# Fitting a helical minibinder to ribosomal protein uL22

A protein surface that mixes charged and nonpolar groups poses a double problem: a binder must fit the greasy parts closely while replacing the hydrogen bonds that buried polar groups once made with water. Here the surface belongs to large ribosomal subunit protein uL22 from Picrophilus torridus, and the binder has 68 residues.

Target sequence: MKGYSIKEFPERSARARIREIDISLKDAVNVAHFLKGMDLDSAKNVLDNVIEKKVPVPYFRYMDSVSHRKGIGPGRYPVKAARAFKKLLEDVSANAEFKGLSDSLEIVHIAVSKGRMIKKYTPKAYGRAGAFFKDLVNLEVVVRESGEE

Starting binder: DKMVEIYRLLPELYRDPSAEAVEELKQYLRENGYEVNEKIERYLDEILHYPEKALESGKKLIKEIEKQ

Backbone model:
Amino acid sequence: MKGYSIKEFPERSARARIREIDISLKDAVNVAHFLKGMDLDSAKNVLDNVIEKKVPVPYFRYMDSVSHRKGIGPGRYPVKAARAFKKLLEDVSANAEFKGLSDSLEIVHIAVSKGRMIKKYTPKAYGRAGAFFKDLVNLEVVVRESGEE
Amino acid sequence: DKMVEIYRLLPELYRDPSAEAVEELKQYLRENGYEVNEKIERYLDEILHYPEKALESGKKLIKEIEKQ
Repeated sequence: MKGYSIKEFPERSARARIREIDISLKDAVNVAHFLKGMDLDSAKNVLDNVIEKKVPVPYFRYMDSVSHRKGIGPGRYPVKAARAFKKLLEDVSANAEFKGLSDSLEIVHIAVSKGRMIKKYTPKAYGRAGAFFKDLVNLEVVVRESGEE
Repeated sequence: DKMVEIYRLLPELYRDPSAEAVEELKQYLRENGYEVNEKIERYLDEILHYPEKALESGKKLIKEIEKQ
């Protein structure tokens, strides 16, 4: 059997996903962007603080809409999305443990995609005539061993 | 705690970077027992001058602080 880097490379990472959840796509995209590249333990801790509204998530938007320049707007507290990402990170942490990876893990990939469309009702429409459509959201994450830094 | 406050200060720095805000964050770090080493200075300078990198530089900044 080979201890060559290719085989160790697949064995030194773990992944998880959650499909078809009912959270804001905008919130999910900004939370994913916020978490990318963090250590897994730091990400889990910061998500707890976001859920408790102690730490804001920076949101991207145009800084000057006339020139279409992009920037970072006011921080927000997307608690529903943060709970979903916390579950995702717990799942990947469990997967990493099952694979025997070290406890020093870094998020190297975290992504959001659109899932299925569902029909929803708003209170203004009182459920019968005022339906609207919403895309469900898929989340995925990959972590790898980061070494002992 | 101290890391929560750093996480609170960073989005305002990303949104409206200024030399004054950078110095305030440096002073907060020193008052709370952190060394403002060359890497931390560099990441703060990147946040100040390169908005397109601000979030990534902020994450590197946090990693460097957490090592201490």

All structures and outcomes here are computed, not measured. Each mutant is built from and compared with the best design so far, the incumbent.

## V4I/R8Y/L55F

Binder Val4 and Arg8 sit in helix 1 and Leu55 in helix 4. The starting design has no reliable placement, so its contacts are unknown. Against it, this mutant is predicted to bind more weakly. It also lacks a dependable pose and is dropped.

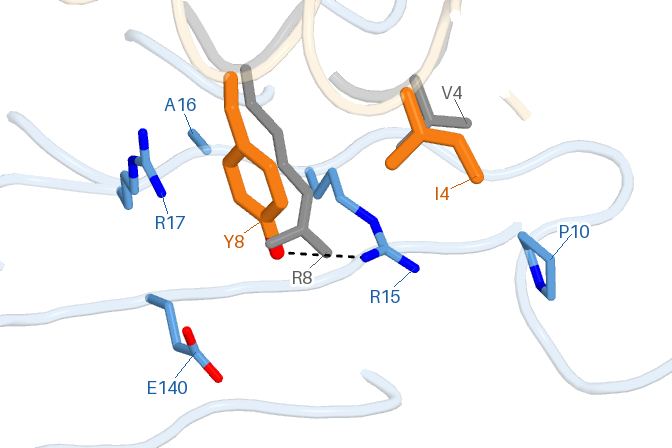
R8Y and V4I near target Pro10, Arg15, Arg17 and Glu140, with the old binder overlaid on the new pose, old side chains gray, new ones orange and target residues blue. The close-ups each come from a single predicted structure, whose polar contacts are dashed; the text counts only contacts that most of the models share.

## Y7E/K59M

Binder Tyr7 in helix 1 becomes acidic, while Lys59 in helix 4 loses its charge. The mutant underperforms the incumbent in the prediction, with no trustworthy contacts to explain why.

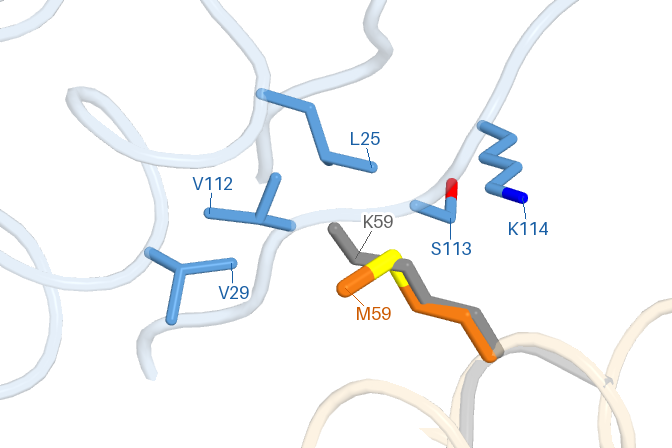
K59M in an overlay with target Leu25, Val29, Val112 and Lys114.

## R8S/L55W

Binder Arg8 shrinks to serine and Leu55 grows into tryptophan. The computed result is impaired binding. Placement remains uncertain, so the starting design stays.

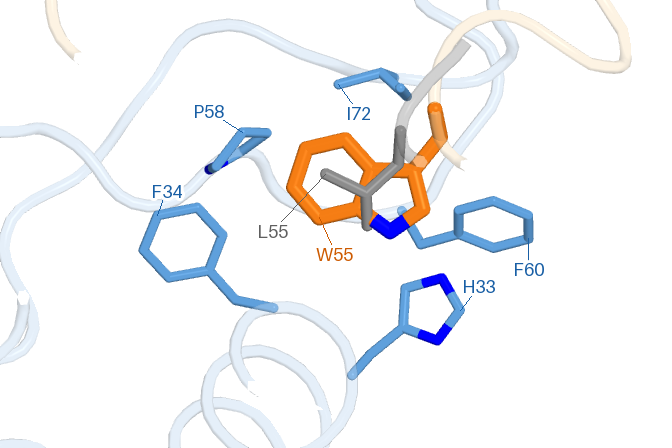
L55W with target His33, Phe34, Pro58 and Phe60.

## R8Q/Y14M

In binder helix 1, Arg8 loses its charge and Tyr14 its ring. Judged against the incumbent, the pair confers diminished predicted binding. No interpretable interface emerges.

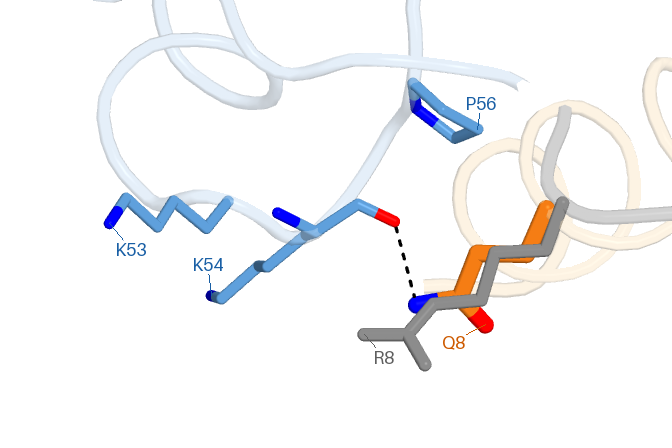
R8Q with target Lys53, Lys54 and Pro56.

## Y7K/R8Y/E66M

The ring and positive charge at binder positions 7 and 8 trade places, and Glu66 in helix 4 becomes nonpolar. This is expected to lower affinity. The pose is still unresolved, and nothing carries forward.

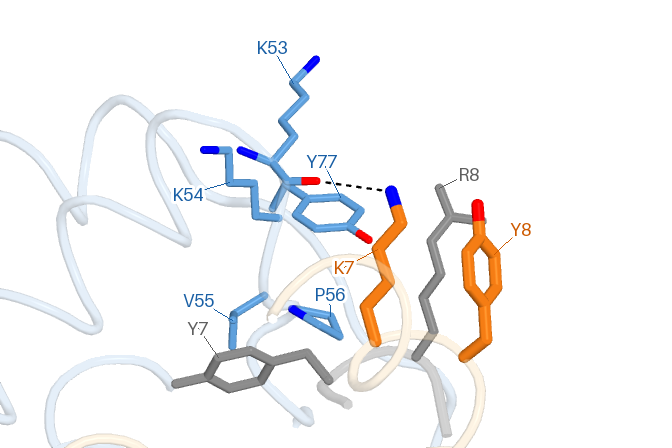
Y7K and R8Y in an overlay with target Lys54, Val55, Pro56 and Tyr77.

## R15M/K67V

Binder Arg15 in helix 1 and Lys67 in helix 4 both become hydrophobic. Versus the incumbent, modelled binding is weaker. Without a credible pose, the cause is unknown.

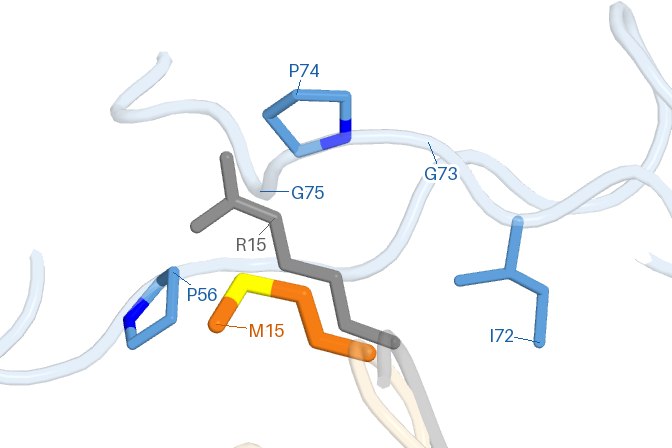
R15M in an overlay with target Pro56, Ile72 and Pro74.

## P11F/L55M

Still on the starting binder, Pro11 in helix 1 becomes aromatic and Leu55 becomes unbranched. The mutant is predicted to outbind the incumbent by a wide margin and replaces it.

A well-defined pose appears. Binder Phe11 rests against target loop residues Pro56, Pro58 and Gly75, while binder Met55 nestles among target His33, Phe34, Pro58 and Phe60. Aromatic rings stack well on prolines, and flexible methionine adapts to aromatic neighbours. Removing proline may also regularize helix 1. Either mutation, or both, could be responsible.

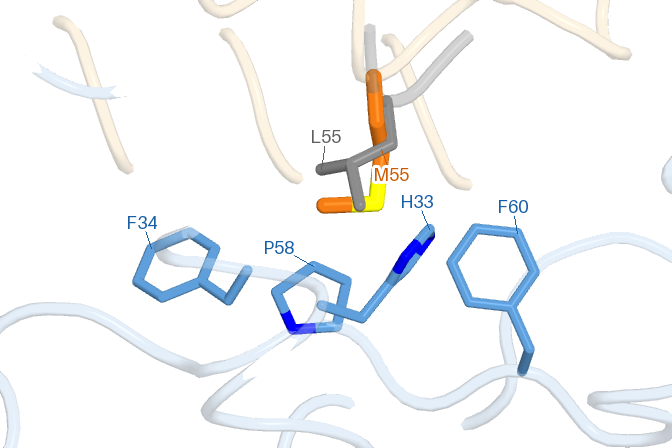
L55M with target His33, Phe34, Pro58 and Phe60.

## R8Y/F11W/E52D

Binder Arg8 lies against target Lys54 and hydrogen-bonds to its backbone. Binder Phe11 covers the proline patch, and loop residue Glu52 has no steady partner. The prediction is severely impaired binding, so the incumbent stays.

Binder Trp11 keeps the ring's contacts and adds target Pro74, but Tyr8 makes no lasting contact. The lost hydrogen bond may outweigh the extra packing, or tryptophan may fit less well.

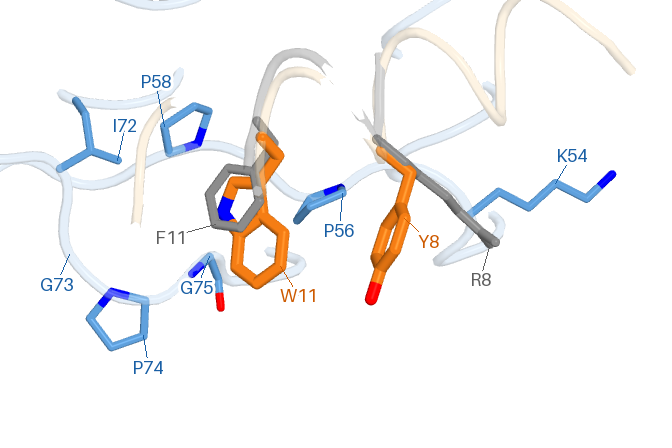
F11W and R8Y with target Lys54, Pro56, Pro58 and Pro74.

## V4L/E52Q

Binder Val4 touches target Asn49, Lys54 and Val55, while binder Glu52 is unengaged. Relative to the incumbent, the pair confers greatly diminished computed binding and is discarded.

Leu4 loses target Val55, and binder Arg8 loses both its hydrogen bond and its packing with target Lys54. The longer side chain plausibly disturbs how this end of helix 1 sits.

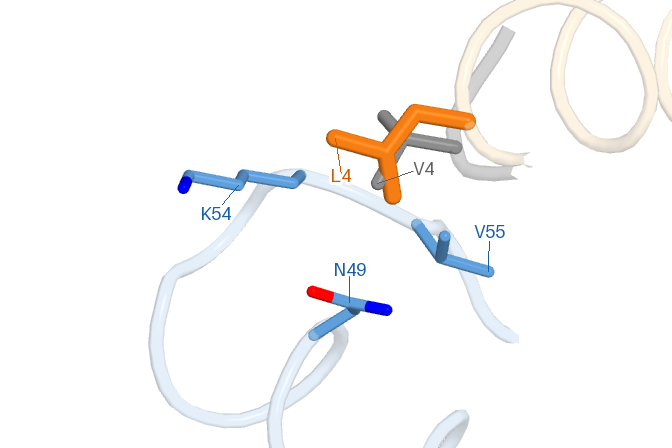
V4L with target Asn49, Lys54 and Val55.

## F11M/Y14I/K59R

Binder Phe11 covers the prolines and Tyr14 touches target Ile72. Binder Lys59 hydrogen-bonds to the backbone of target His33, Phe34 and Lys36, and lies along Phe34, Lys36 and Met38. Replacing all three is expected to lower affinity sharply.

The mutant has no reliable pose and is rejected. Losing two rings could explain this, as could arginine's flat guanidinium fitting poorly among carbonyls that suit lysine's compact ammonium.

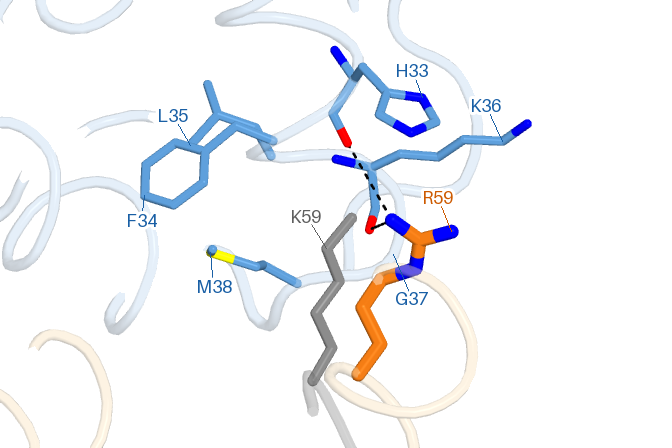
K59R with target His33, Phe34, Lys36 and Met38.

## P51A/M55L

Binder loop residue Pro51 only grazes target Arg69, whereas binder Met55 occupies the aromatic patch. Compared with the incumbent, the mutant is predicted to bind far more weakly.

The defined pose disappears, and both mutations are dropped. Branched leucine may fit the patch poorly, though losing proline could also loosen the binder's loop.

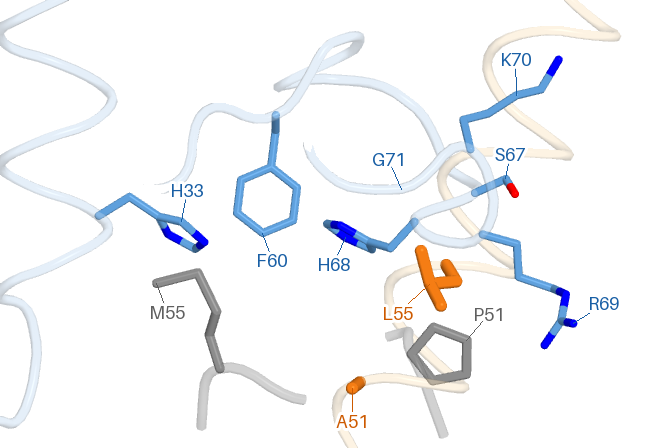
M55L and P51A overlaid on the earlier pose, with target His33, Phe60 and Arg69.

## V4I/R15G

Binder Val4 contacts target Asn49, Lys54 and Val55, and binder Arg15 brushes target Ile72, Gly73 and Pro74. In the model, this mutant falls far short of the incumbent, which stays.

The pose shifts. Ile4 now meets target Asn45, Val46 and Asn49, while Gly15 still skims the same loop. Binder Tyr7 and Phe11 pick up new partners, and Arg8 lets go of target Lys54. Extra bulk at position 4 is again a suspect, but glycine may also destabilize the helix.

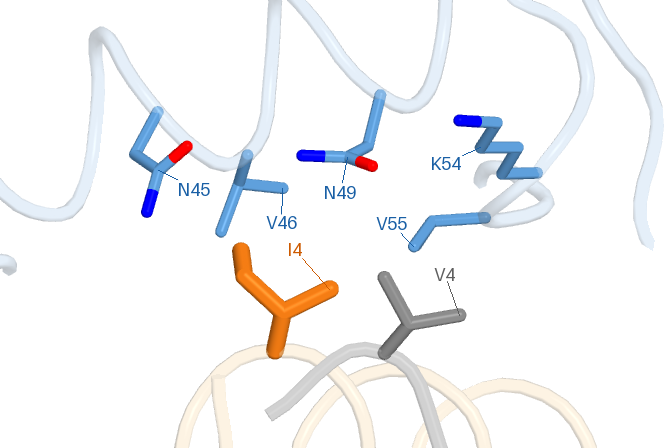
V4I with target Asn45, Val46, Asn49, Lys54 and Val55.

## V4P/N37T/K63R

Alongside binder Val4, with those same contacts, this changes Asn37, an unengaged loop residue, and Lys63 in helix 4, which forms salt bridges with target Asp39, Glu106 and Glu148. The model reports improved binding, and the mutant becomes the incumbent.

Pro4 touches valine's former partners only lightly. Arg63 keeps the bridge to target Asp39 and hydrogen-bonds to the backbone of Gly37. Binder Arg15 gains a hydrogen bond to the target's Ile72 backbone, while binder Arg8 keeps its bond to target Lys54 but loses the packing. The new backbone bonds may help, although no mutation is isolated.

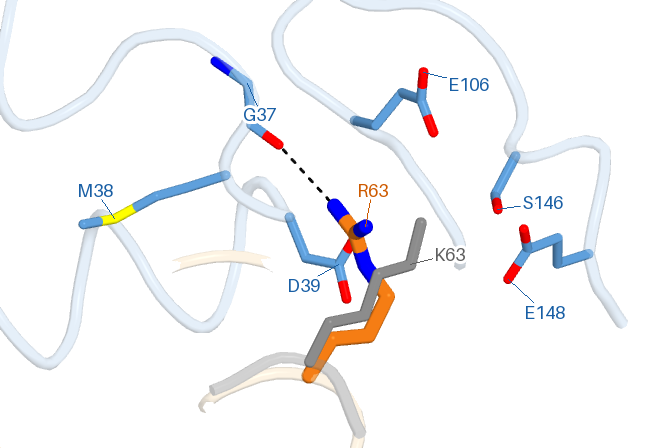
K63R with target Gly37, Asp39, Glu106 and Glu148.

## E5K/R63K

Binder Glu5 in helix 1 has no steady contact, and Arg63 holds target Gly37 and Asp39. Judged against the incumbent, the pair confers essentially no change in predicted binding and is not adopted.

Lys63 retains the Asp39 salt bridge without the Gly37 bond, and binder Phe11 adds target Ile72. This suggests that arginine is not essential to the previous gain.

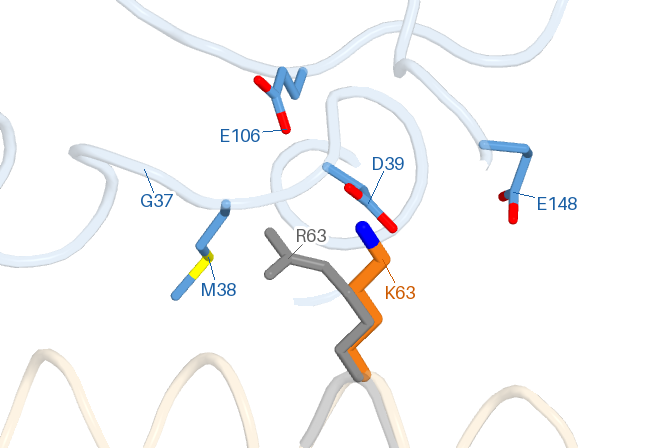
R63K with target Gly37, Met38 and Asp39.

## E5K/A21G/R63K

The same pair is joined by a mutation at binder Ala21, which sits in helix 2 without a stable target partner. The set is expected to leave affinity about intact, and the incumbent remains.

Lys63 bridges to target Asp39 and Glu106, while binder Lys59 loses its packing against target Lys36. Binder Lys5 and Gly21 remain unengaged, probably explaining why they are tolerated.

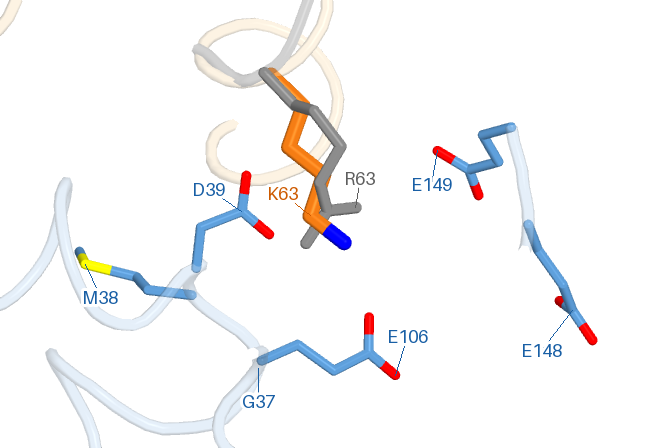
R63K with target Asp39, Glu106, Glu148 and Glu149.

## D1E/Y7M/K59Q

At the binder's N-terminus, Asp1 grazes target Asn49. Binder Tyr7 lies on target Phe34, Val46 and Val55, and binder Lys59 bonds to the carbonyl cluster. Versus the incumbent, predicted binding is much weaker, and the mutant is discarded.

No dependable pose survives. Loss of the aromatic ring, the ammonium group or both is the likely cause.

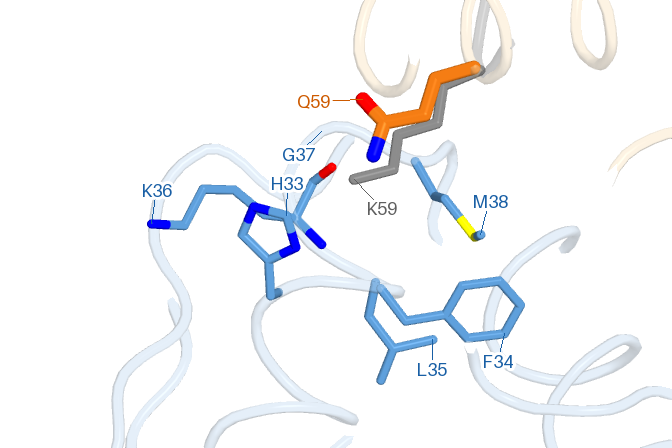
K59Q overlaid on the earlier pose, with target His33, Phe34, Lys36 and Met38.

## What uL22 wants from a binder

The best design carries V4P/P11F/N37T/L55M/K63R and is predicted to bind far better than the start.

Final sequence: DKMPEIYRLLFELYRDPSAEAVEELKQYLRENGYEVTEKIERYLDEILHYPEKAMESGKKLIREIEKQ

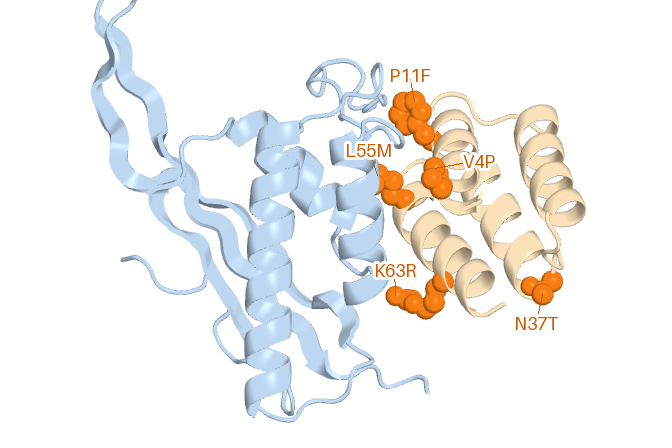
The final complex, with the target pale blue, the binder pale orange and side chains that differ from the start as orange spheres.

The predictions favor a hydrophobic centre supplied by binder helices 1 and 4: Phe11 on the target's Pro56 and Pro58, flexible Met55 among its His33, Phe34 and Phe60, and aromatic Tyr7 against its Phe34, Val46 and Val55.

Around that centre, they favor basic side chains that donate hydrogen bonds to the target backbone. Binder Lys59 reaches target His33, Phe34 and Lys36, while binder Arg8 and Arg15 reach target Lys54 and Ile72, respectively. Either lysine or arginine at binder position 63 pairs with target Asp39, and binder Lys67 pairs with target Glu148. Binder Glu66 hydrogen-bonds to target Ser42, though it sits near the like-charged Asp39.

The predictions disfavor leucine or isoleucine at binder position 4, losing the Arg8 hydrogen bond, and replacing Tyr7, Phe11, Met55 or Lys59, even with the similar residues tried here. These warnings all come from combined mutations, so each position's individual share remains an inference.